# A nanobody against a Clostridiaceae DUF2007 protein

A lone tryptophan, set among methionines on a helix, marked the binding site on the target, a DUF2007 domain-containing protein from a Clostridiaceae bacterium. The site also took in a second helix and the loop following it.

Target sequence: MKFLYCEHCHYAFEDEQCPACGNKKVREPLSNDACFLCEKQMMWAEMLAEALKNNGIPVVLKKRMGMGMALKVGPMMERCKVYVPFSCLQKAREIVDEMFSETNGSDVT

Starting nanobody (VHH): QVQLVESGGALVQPGGSLRLSCAASGFTSSIILSRWYRQAPGKEREWVAGMFYRYGSTSYEDSVKGRFTISRDDARNTVYLQMNSLKPEDTAVYYCNVFSRRLYWGQGTQVTVSS

This is the structural model for those sequences.
């Protein structure tokens, strides 16, 4: 298994350049590098974070900068980026698949 | 050891009702969601109903909407499927699954709707 890591986008990937920004200046990931997992509405991101914590996987949720903080009822519909350590990335991807791919799909984004 | 045991399947007449139970034991982590699936003879397994525990949101396959209700009893650690106005096309083996650390599946319970 040979992964590369983009410090700009926080993507871990097997290609020669970052699939998100095309950056060719990439390095091998370290086990504790924060890696992008997925983006979901806050409600789903929080439930995913609980599932990841059940598996002992540290998780960071990152909201869009500042805008949702002004709207108390709006934050649950805001989109969040979800990050996990590289050492947990493959397990985290399996959890996403198990949790979301077996619903009547289009209702969960 | 995690264990899911379905019960409540029976032979009923069209228009009848059944309540299926899925007793969960051995879980050391919180349950995130539960679902019911069914599989009729010669057909692929299909999703029937689901429930996300955190917000209590439920969802249903179109053909059962208004007739079936998913619910839970936290004290008994049990998930239910209340099935009303049963039709012959509801005949199937019903399976629960539960996600906590991963998906766990039960063994299934047979529901037969026939005159």
């Amino acid at each position: 298994m040979k992964f590369l890591y983009c410090e700009h986008c926080h993507y871990a990937f097997e290609d020669e350049q970052c699939p998100a920004c095309g950056n060719k200046k990439v390095r091998e990931p370290l086990s504790n590098d924060a890696c992008f997992l997925c983006e979901k509405q806050m409600m789903w991101a929080e439930m995913l974070a609980e599932a990841l914590k059940n598996n002992g996987i540290p998780v960071v949720l990152k909201k869009r900068m500042g805008m949702g903080m002004a709207l108390k009822v709006g934050p649950m519909m805001e989109r969040c980026k979800v990050y996990v350590p590289f050492s947990c990335l493959q397990k985290a991807r399996e959890i996403v698949d198990e949790m979301f791919s077996e619903t009547n799909g289009s209702d969960v984004t | 050891q995690v264990q899911l045991v379905e019960s409540g399947g029976a032979l009923v007449q069209p228009g009848g009702s059944l309540r299926l139970s899925c007793a969960a034991s051995g879980f050391t982590s919180s349950i995130i969601l539960s679902r019911w699936y069914r599989q009729a003879p010669g057909k692929e397994r299909e999703w029937v109903a689901g429930m996300f525990y955190r917000y209590g949101s439920t969802s249903y396959e179109d053909s059962v909407k208004g007739r079936f209700t998913i619910s839970r009893d936290d004290a008994r650690n049990t998930v239910y499927l209340q099935m009303n106005s049963l039709k012959p096309e509801d005949t199937a083996v019903y399976y629960c699954n539960v996600f906590s650390r991963r998906l766990y599946w039960g063994q299934g319970t047979q529901v037969t709707v026939s005159s």

Nothing here was measured: the structures were modelled, and every effect on binding was a computed judgement of the predicted interface. Residues were numbered sequentially along each chain, without an antibody numbering scheme. Each variant made one change to the best design so far and was compared with it, beginning with the starting nanobody.

## Ile32 to Thr

The binder's Ile32, in CDR1, lay against the target's Glu50 and Ala51. Changing it to Thr was predicted to be strongly deleterious, and the variant was dropped. No reliable binding pose emerged. Thr keeps the branched shape of Ile but is smaller and more polar, so it probably made a poorer cover for Ala51.

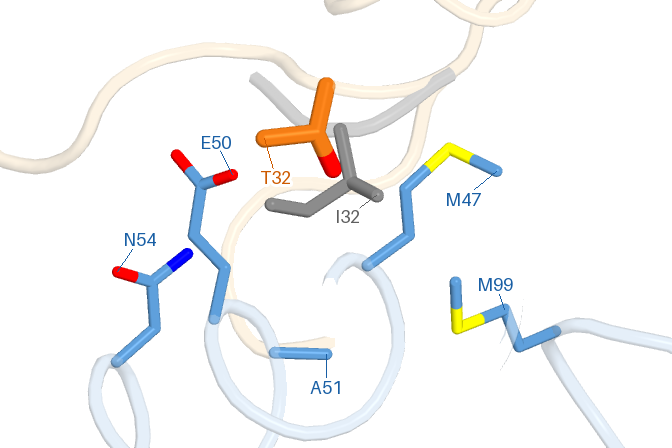
Ile32 to Thr overlaid on the earlier pose near target Glu50 and Ala51, with the old side chain gray, the new one orange and target residues blue. The close-ups each come from a single predicted structure, whose polar contacts are dashed; the description keeps to bonds found in a majority of the models.

## Leu103 to Glu

In CDR3, Leu103 rested on the target's Glu98 and hydrogen-bonded to it through the binder's backbone. Glu at this position was predicted to be highly deleterious and was not kept. The complex could not be modelled with confidence. A likely cause was repulsion between the new carboxylate and that of Glu98.

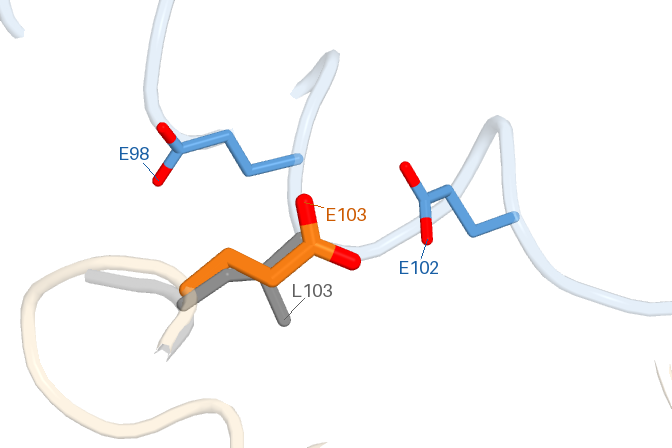
Leu103 to Glu overlaid on the earlier pose, beside target Glu98 and Glu102.

## Arg101 to Lys

Arg101 of CDR3 touched the target's Asn54, while its backbone formed a hydrogen bond with target Asn55. The change to Lys was predicted to be neutral, so Arg stayed. Lys kept the backbone bond and leaned on Asn55 instead, and the binder's Ser30 lost a hydrogen bond to Asn54. Preserving the backbone bond may have been enough to make the exchange tolerable.

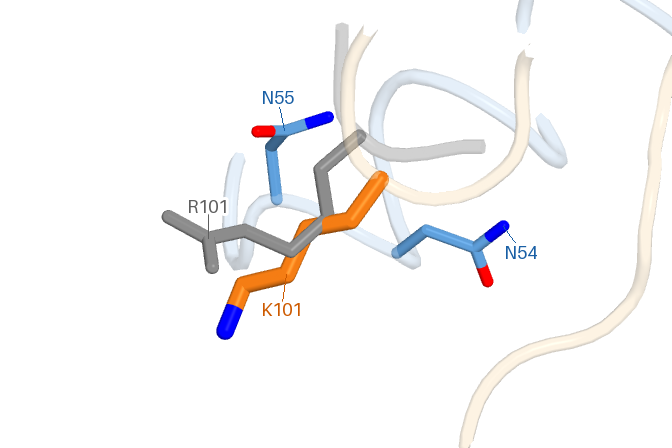
Arg101 to Lys, with target Asn54 and Asn55.

## Ser29 to Asn

CDR1's Ser29, whose only partner was the target's Asn54, became Asn. The predicted effect was neutral, and the change was not adopted. Asn29 made the same contact, although neighbouring Ser30 lost both its hydrogen bonds to target Asn54. Those bonds therefore seemed dispensable in this setting.

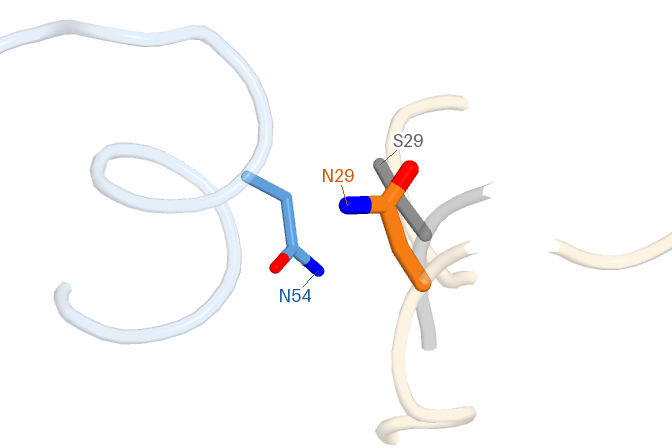
Ser29 to Asn, next to target Asn54.

## Phe52 to Arg

Phe52, in CDR2, sat against the target's Trp44 and Met47. Replacing it with Arg was predicted to be beneficial, and this variant became the best design so far.

Arg kept both contacts, reached target Met43 and formed a salt bridge with target Asp107. The binder's Leu33 gained contact with Trp44 and Met47, and its Tyr55 bonded to the Met43 backbone, while Ser30 and Tyr37 each lost a hydrogen bond. Arg may have suited the patch because its long stem can lie along nonpolar groups while its charged tip stays in polar surroundings.

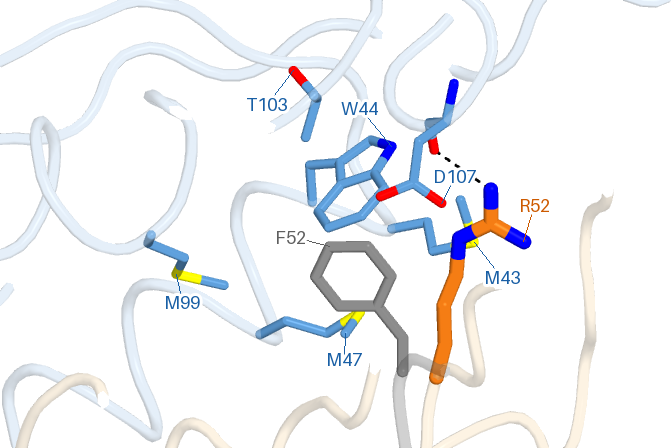
Phe52 to Arg, among target Met43, Trp44, Met47 and Asp107.

## Ile32 to Thr, with Arg52 present

By now the binder's Ile32 touched target Met47 as well as Glu50 and Ala51. Thr was again predicted to be strongly deleterious, and Ile remained. As before, there was no dependable pose, which suggested that the new CDR2 contacts could not make up for lost nonpolar bulk here.

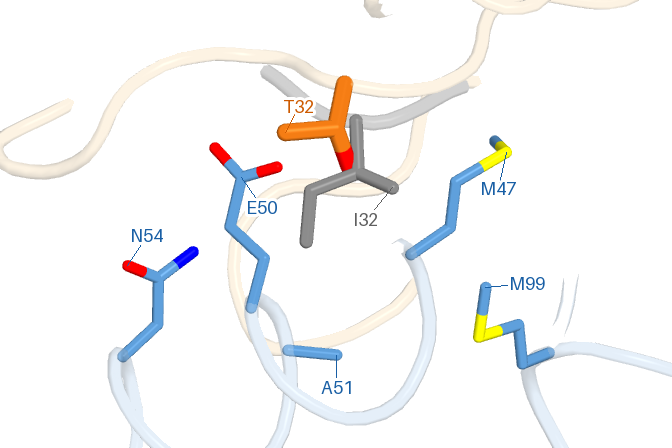
Ile32 to Thr overlaid on the earlier pose, facing target Met47, Glu50 and Ala51.

## Arg52 to His

The binder's Arg52 spanned target Met43, Trp44 and Met47 and paired with Asp107. A change to His was predicted to be severely deleterious and was discarded. The variant could not be placed confidently on the target. His is shorter than Arg and less hydrophobic than Phe, so it may have offered neither the reach of one nor the packing of the other.

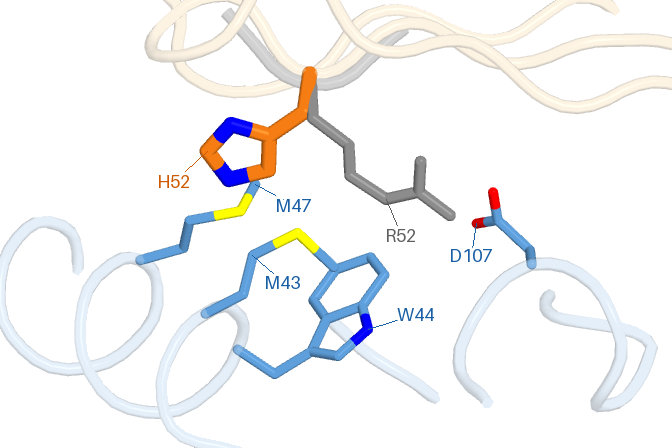
Arg52 to His overlaid on the earlier pose, with target Met43, Trp44, Met47 and Asp107.

## Ser30 to Met

Ser30 in CDR1 hydrogen-bonded to target Glu50 and, through its backbone, to target Asn54. Met was predicted to be very deleterious there, so Ser was retained. No trustworthy pose was found. Met lacks the hydroxyl that can bond to Glu50, and its longer chain may also have crowded the target helix.

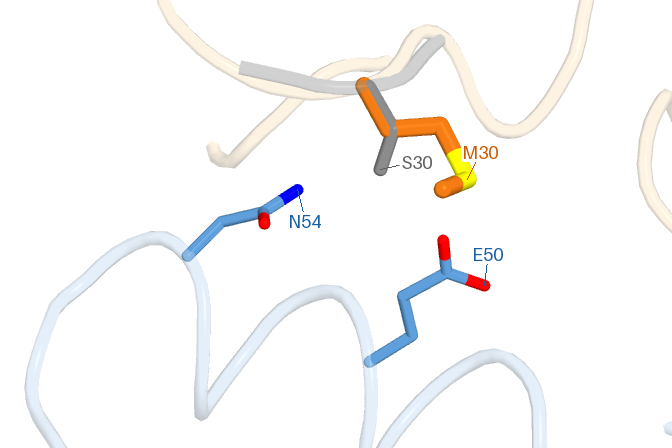
Ser30 to Met overlaid on the earlier pose, near target Glu50 and Asn54.

## Arg54 to Asn

The binder's Arg54, in CDR2, lay along target Glu46 and formed a salt bridge with it. The change to Asn was predicted to be deleterious and went no further. The new side chain only grazed target Met47 and Glu50. The binder also lost the bond from Tyr55 to the Met43 backbone and a salt bridge from Arg45 to target Glu102. A short, uncharged amide was probably a poor match for this acidic stretch of helix.

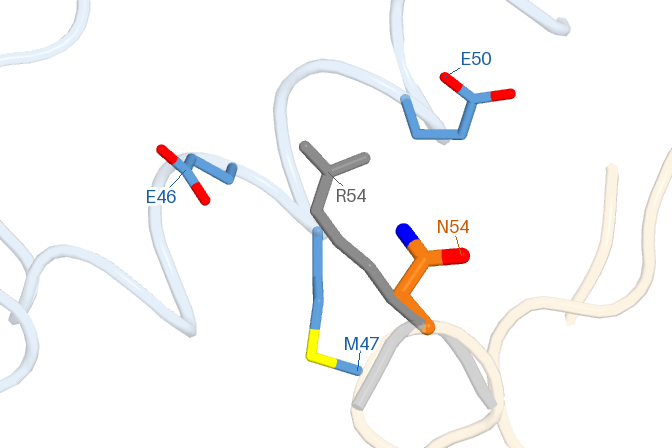
Arg54 to Asn, opposite target Glu46, Met47 and Glu50.

## Phe99 to His

Phe99 of CDR3 nestled among the target's Ala51, Ile95, Glu98 and Met99, touching both helices. With His in its place the predicted effect was strongly deleterious, and Phe stayed. The modelling gave no convincing complex. This largely nonpolar hollow probably favored a hydrophobic ring over one whose nitrogens need hydrogen-bond partners.

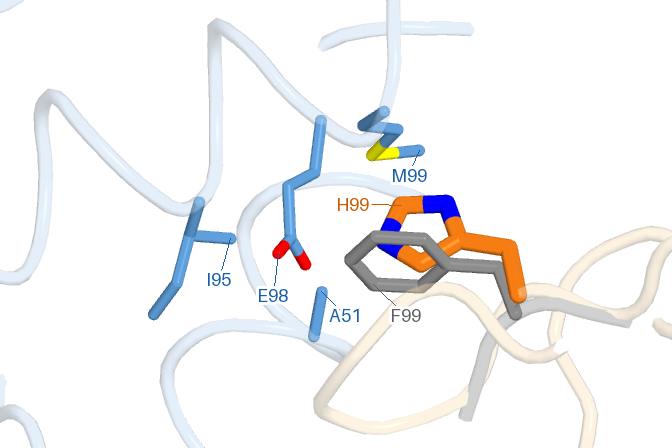
Phe99 to His overlaid on the earlier pose, among target Ala51, Ile95, Glu98 and Met99.

## Arg101 to Asn

At this stage the binder's Arg101 touched target Asn54 and Asn55, bonded to the backbone of Asn54, and used its own backbone to bond to Asn55. Changing it to Asn was predicted to be beneficial, making this the best design so far.

Asn101 kept just the Asn54 contact and the backbone bond to Asn55. Elsewhere, the binder's Tyr37, Arg45 and Trp105 each lost an interaction with target Glu102. The contacts did not explain the gain.

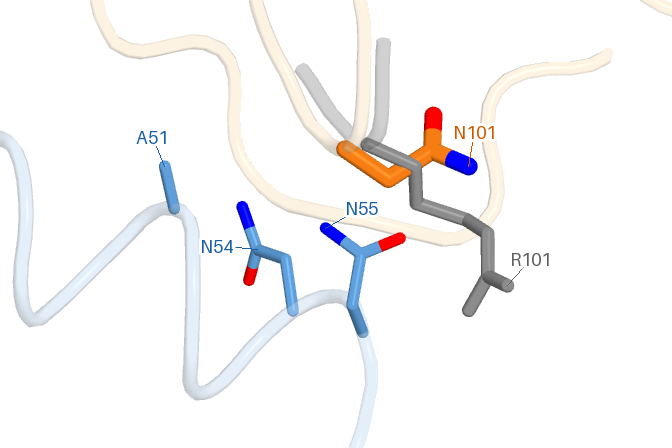
Arg101 to Asn, with target Ala51, Asn54 and Asn55.

## Arg52 to Phe

In the updated design, Arg52 rested on target Met43 and Met47, with no salt bridge to Asp107. Returning it to Phe was predicted to be deleterious, so Arg was kept. Phe touched Trp44 and Met47 but missed Met43. The binder's Leu33 and Tyr55 lost contact with Met47, and Tyr55 lost its bond to the Met43 backbone. Arg's advantage thus seemed not to require the salt bridge, and may have come partly from how its neighbours settled.

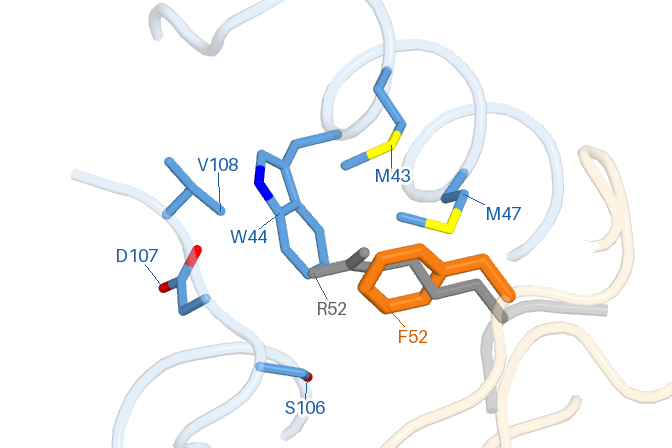
Arg52 to Phe, near target Met43, Trp44 and Met47.

## Leu33 to Tyr

Leu33, in CDR1, was in contact with the target's Trp44, Met47 and Met99. Tyr was predicted to be beneficial and was carried forward in the new best design so far. It preserved all three contacts and added a hydrogen bond to the Met99 backbone, while the binder's Trp105 regained contact with target Glu102. The ring probably filled the space between the helices more fully, with its hydroxyl finding a polar partner at the edge.

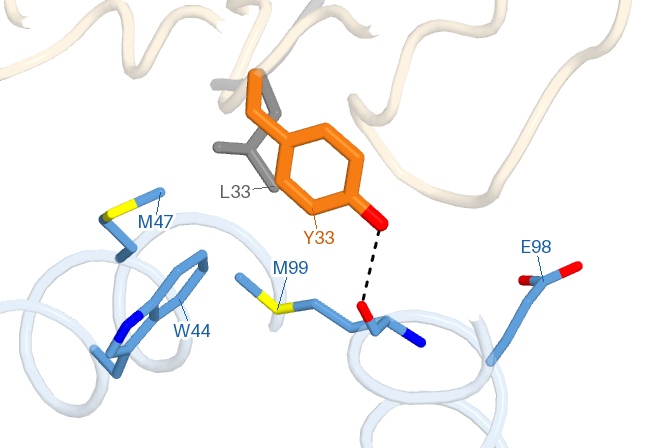
Leu33 to Tyr, beside target Trp44, Met47 and Met99.

## Ile32 to Leu

The binder's Ile32, still against target Met47, Glu50 and Ala51, was exchanged for its isomer Leu. This change was predicted to be strongly deleterious and was rejected. Leu touched Glu50 and Ala51 but not Met47, and the adjacent Ser30 lost all its hydrogen bonds to target Glu50 and Asn54. Taken with the Thr variants, this suggested that the position needed both the shape and the nonpolar bulk of Ile.

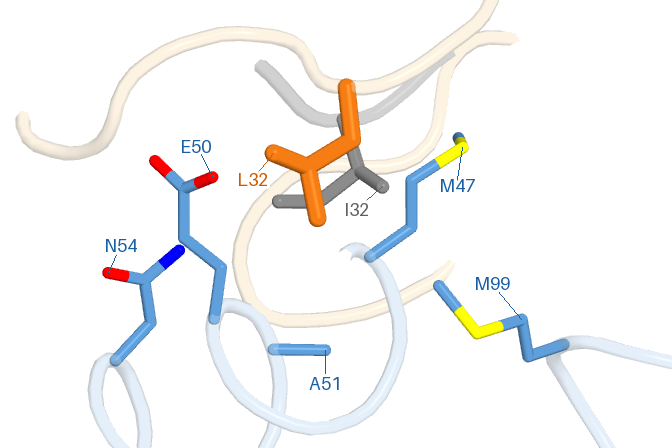
Ile32 to Leu, facing target Met47, Glu50, Ala51 and Asn54.

## Asn101 to Tyr

Asn101 of the binder touched target Asn54 and made a backbone hydrogen bond to Asn55. Tyr was predicted to be highly deleterious, leaving Asn in place. No pose could be assigned with confidence. A broad, rigid ring may not have fitted against the end of the helix, where compact Asn and flexible Arg or Lys had been accommodated.

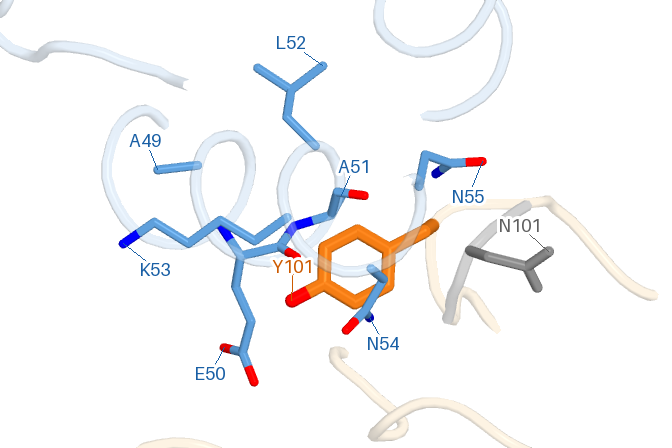
Asn101 to Tyr overlaid on the earlier pose, along the target segment from Ala49 to Asn55.

## Leu103 to Thr

The binder's Leu103 still lay on target Glu98 and bonded to it through the backbone. A deleterious effect was predicted for Thr, which was not kept. Both interactions with Glu98 survived, but the binder's Phe99 lost contact with target Ile95. Branching close to the backbone may have shifted CDR3, though the contacts alone did not establish a cause.

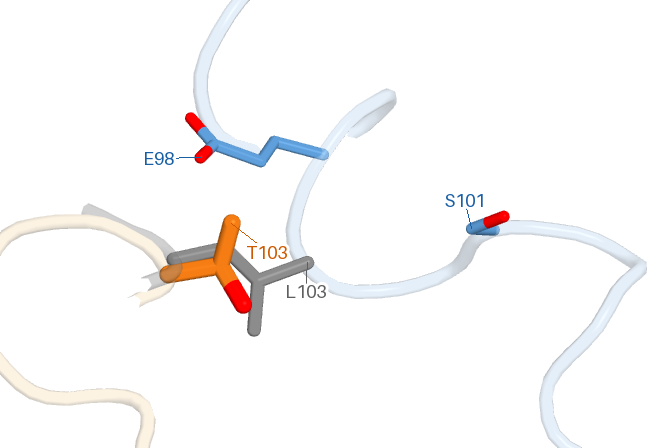
Leu103 to Thr, with target Glu98 and Ser101.

## Asn101 to Lys

The binder's Asn101, with its contact to target Asn54 and backbone bond to Asn55, was next changed to Lys. The prediction was neutral, and Asn was retained. Lys preserved both interactions and also touched Asn55. Lys had now proved comparable to both Arg and Asn, in different backgrounds, which cautioned against inferring a firm charge or length preference here.

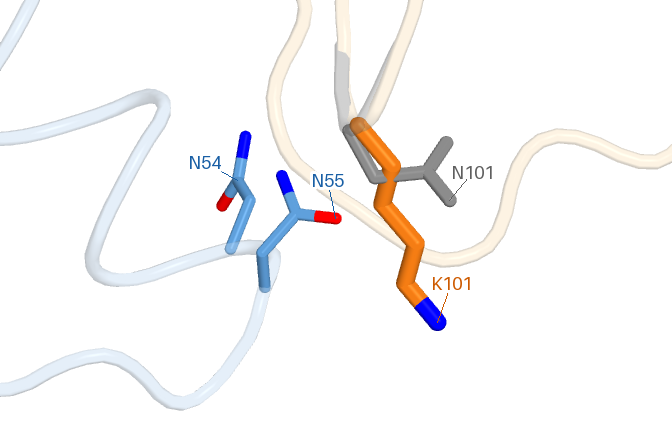
Asn101 to Lys, next to target Asn54 and Asn55.

## Arg52 to Tyr

Arg52 of the binder now covered target Met43, Trp44 and Met47. Its replacement by Tyr was predicted to be neutral, so Arg remained. Tyr lay against Trp44 and Met47 and hydrogen-bonded to target Asn104, while the binder's Tyr33 lost contact with Met47. Arg and Tyr both offer a long nonpolar body with a polar tip, which may be why they fared better than Phe or His.

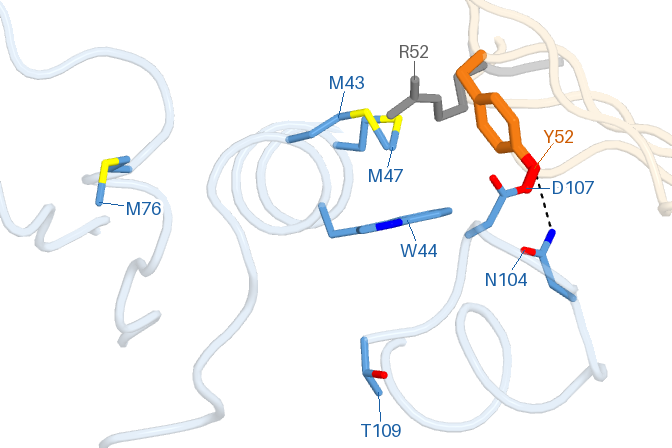
Arg52 to Tyr, among target Met43, Trp44, Met47 and Asn104.

## Leu103 to Asn

Leu103, the binder residue resting on target Glu98 and backbone-bonded to it, was changed to Asn. This was predicted to be neutral, and Leu was kept. Asn retained the backbone bond and added one to the backbone of Glu98. The binder lost Tyr33's bond to target Met99, Tyr37's contact with Glu102 and Phe99's contact with Ile95.

The new bond may have offset those losses. Since the Ile95 contact also vanished here, its loss could not by itself account for the Thr result.

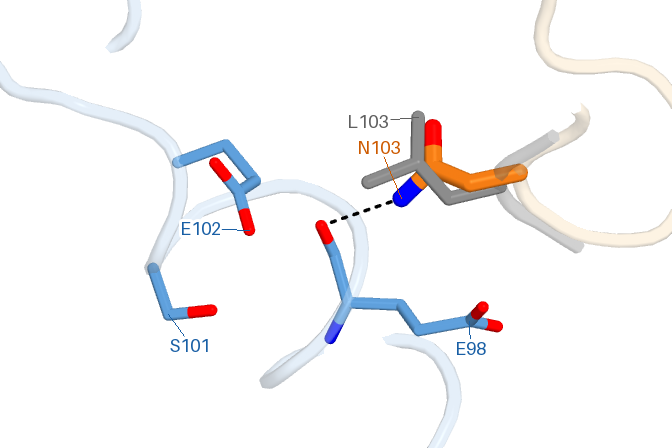
Leu103 to Asn, near target Glu98, Ser101 and Glu102.

## The resulting design

The best design overall carried Leu33 to Tyr, Phe52 to Arg and Arg101 to Asn. Its predicted binding was far better than that of the starting nanobody, although confidence in the modelled interface was only moderate.

Final nanobody: QVQLVESGGALVQPGGSLRLSCAASGFTSSIIYSRWYRQAPGKEREWVAGMRYRYGSTSYEDSVKGRFTISRDDARNTVYLQMNSLKPEDTAVYYCNVFSNRLYWGQGTQVTVSS

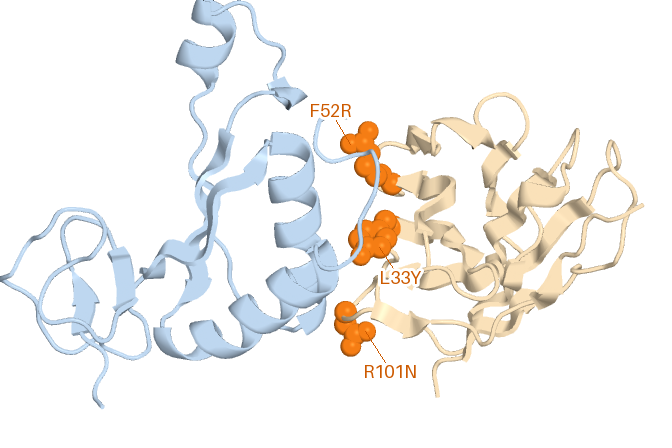
The whole final complex, with the target pale blue, the binder pale orange and the side chains that differ from the start as orange spheres.

## What the predictions favored

The predictions favored close nonpolar packing over the target's Trp44, Met47, Ala51, Ile95 and Met99. On the binder, that meant Ile at 32, Phe at 99 and Tyr at 33, whose hydroxyl could also reach the target backbone. Position 52 did best with a long, polar-tipped side chain, either Arg or Tyr.

Around this core, the target's acidic Glu46 and Glu50 were best met by Arg at binder position 54 and a small hydrogen-bonding Ser at 30. CDR3 held target Asn54, Asn55 and Glu98 largely through backbone bonds, leaving some latitude: Asn or Lys served at 101, and Leu or Asn at 103. Position 29 accepted Ser or Asn.

The changes to avoid, by these predictions, were Thr or Leu at binder position 32, His at 52 or 99, a plain Phe ring at 52, a short uncharged Asn at 54, bulky Met at 30 or Tyr at 101, and Thr or especially acidic Glu at 103, next to the target's Glu98.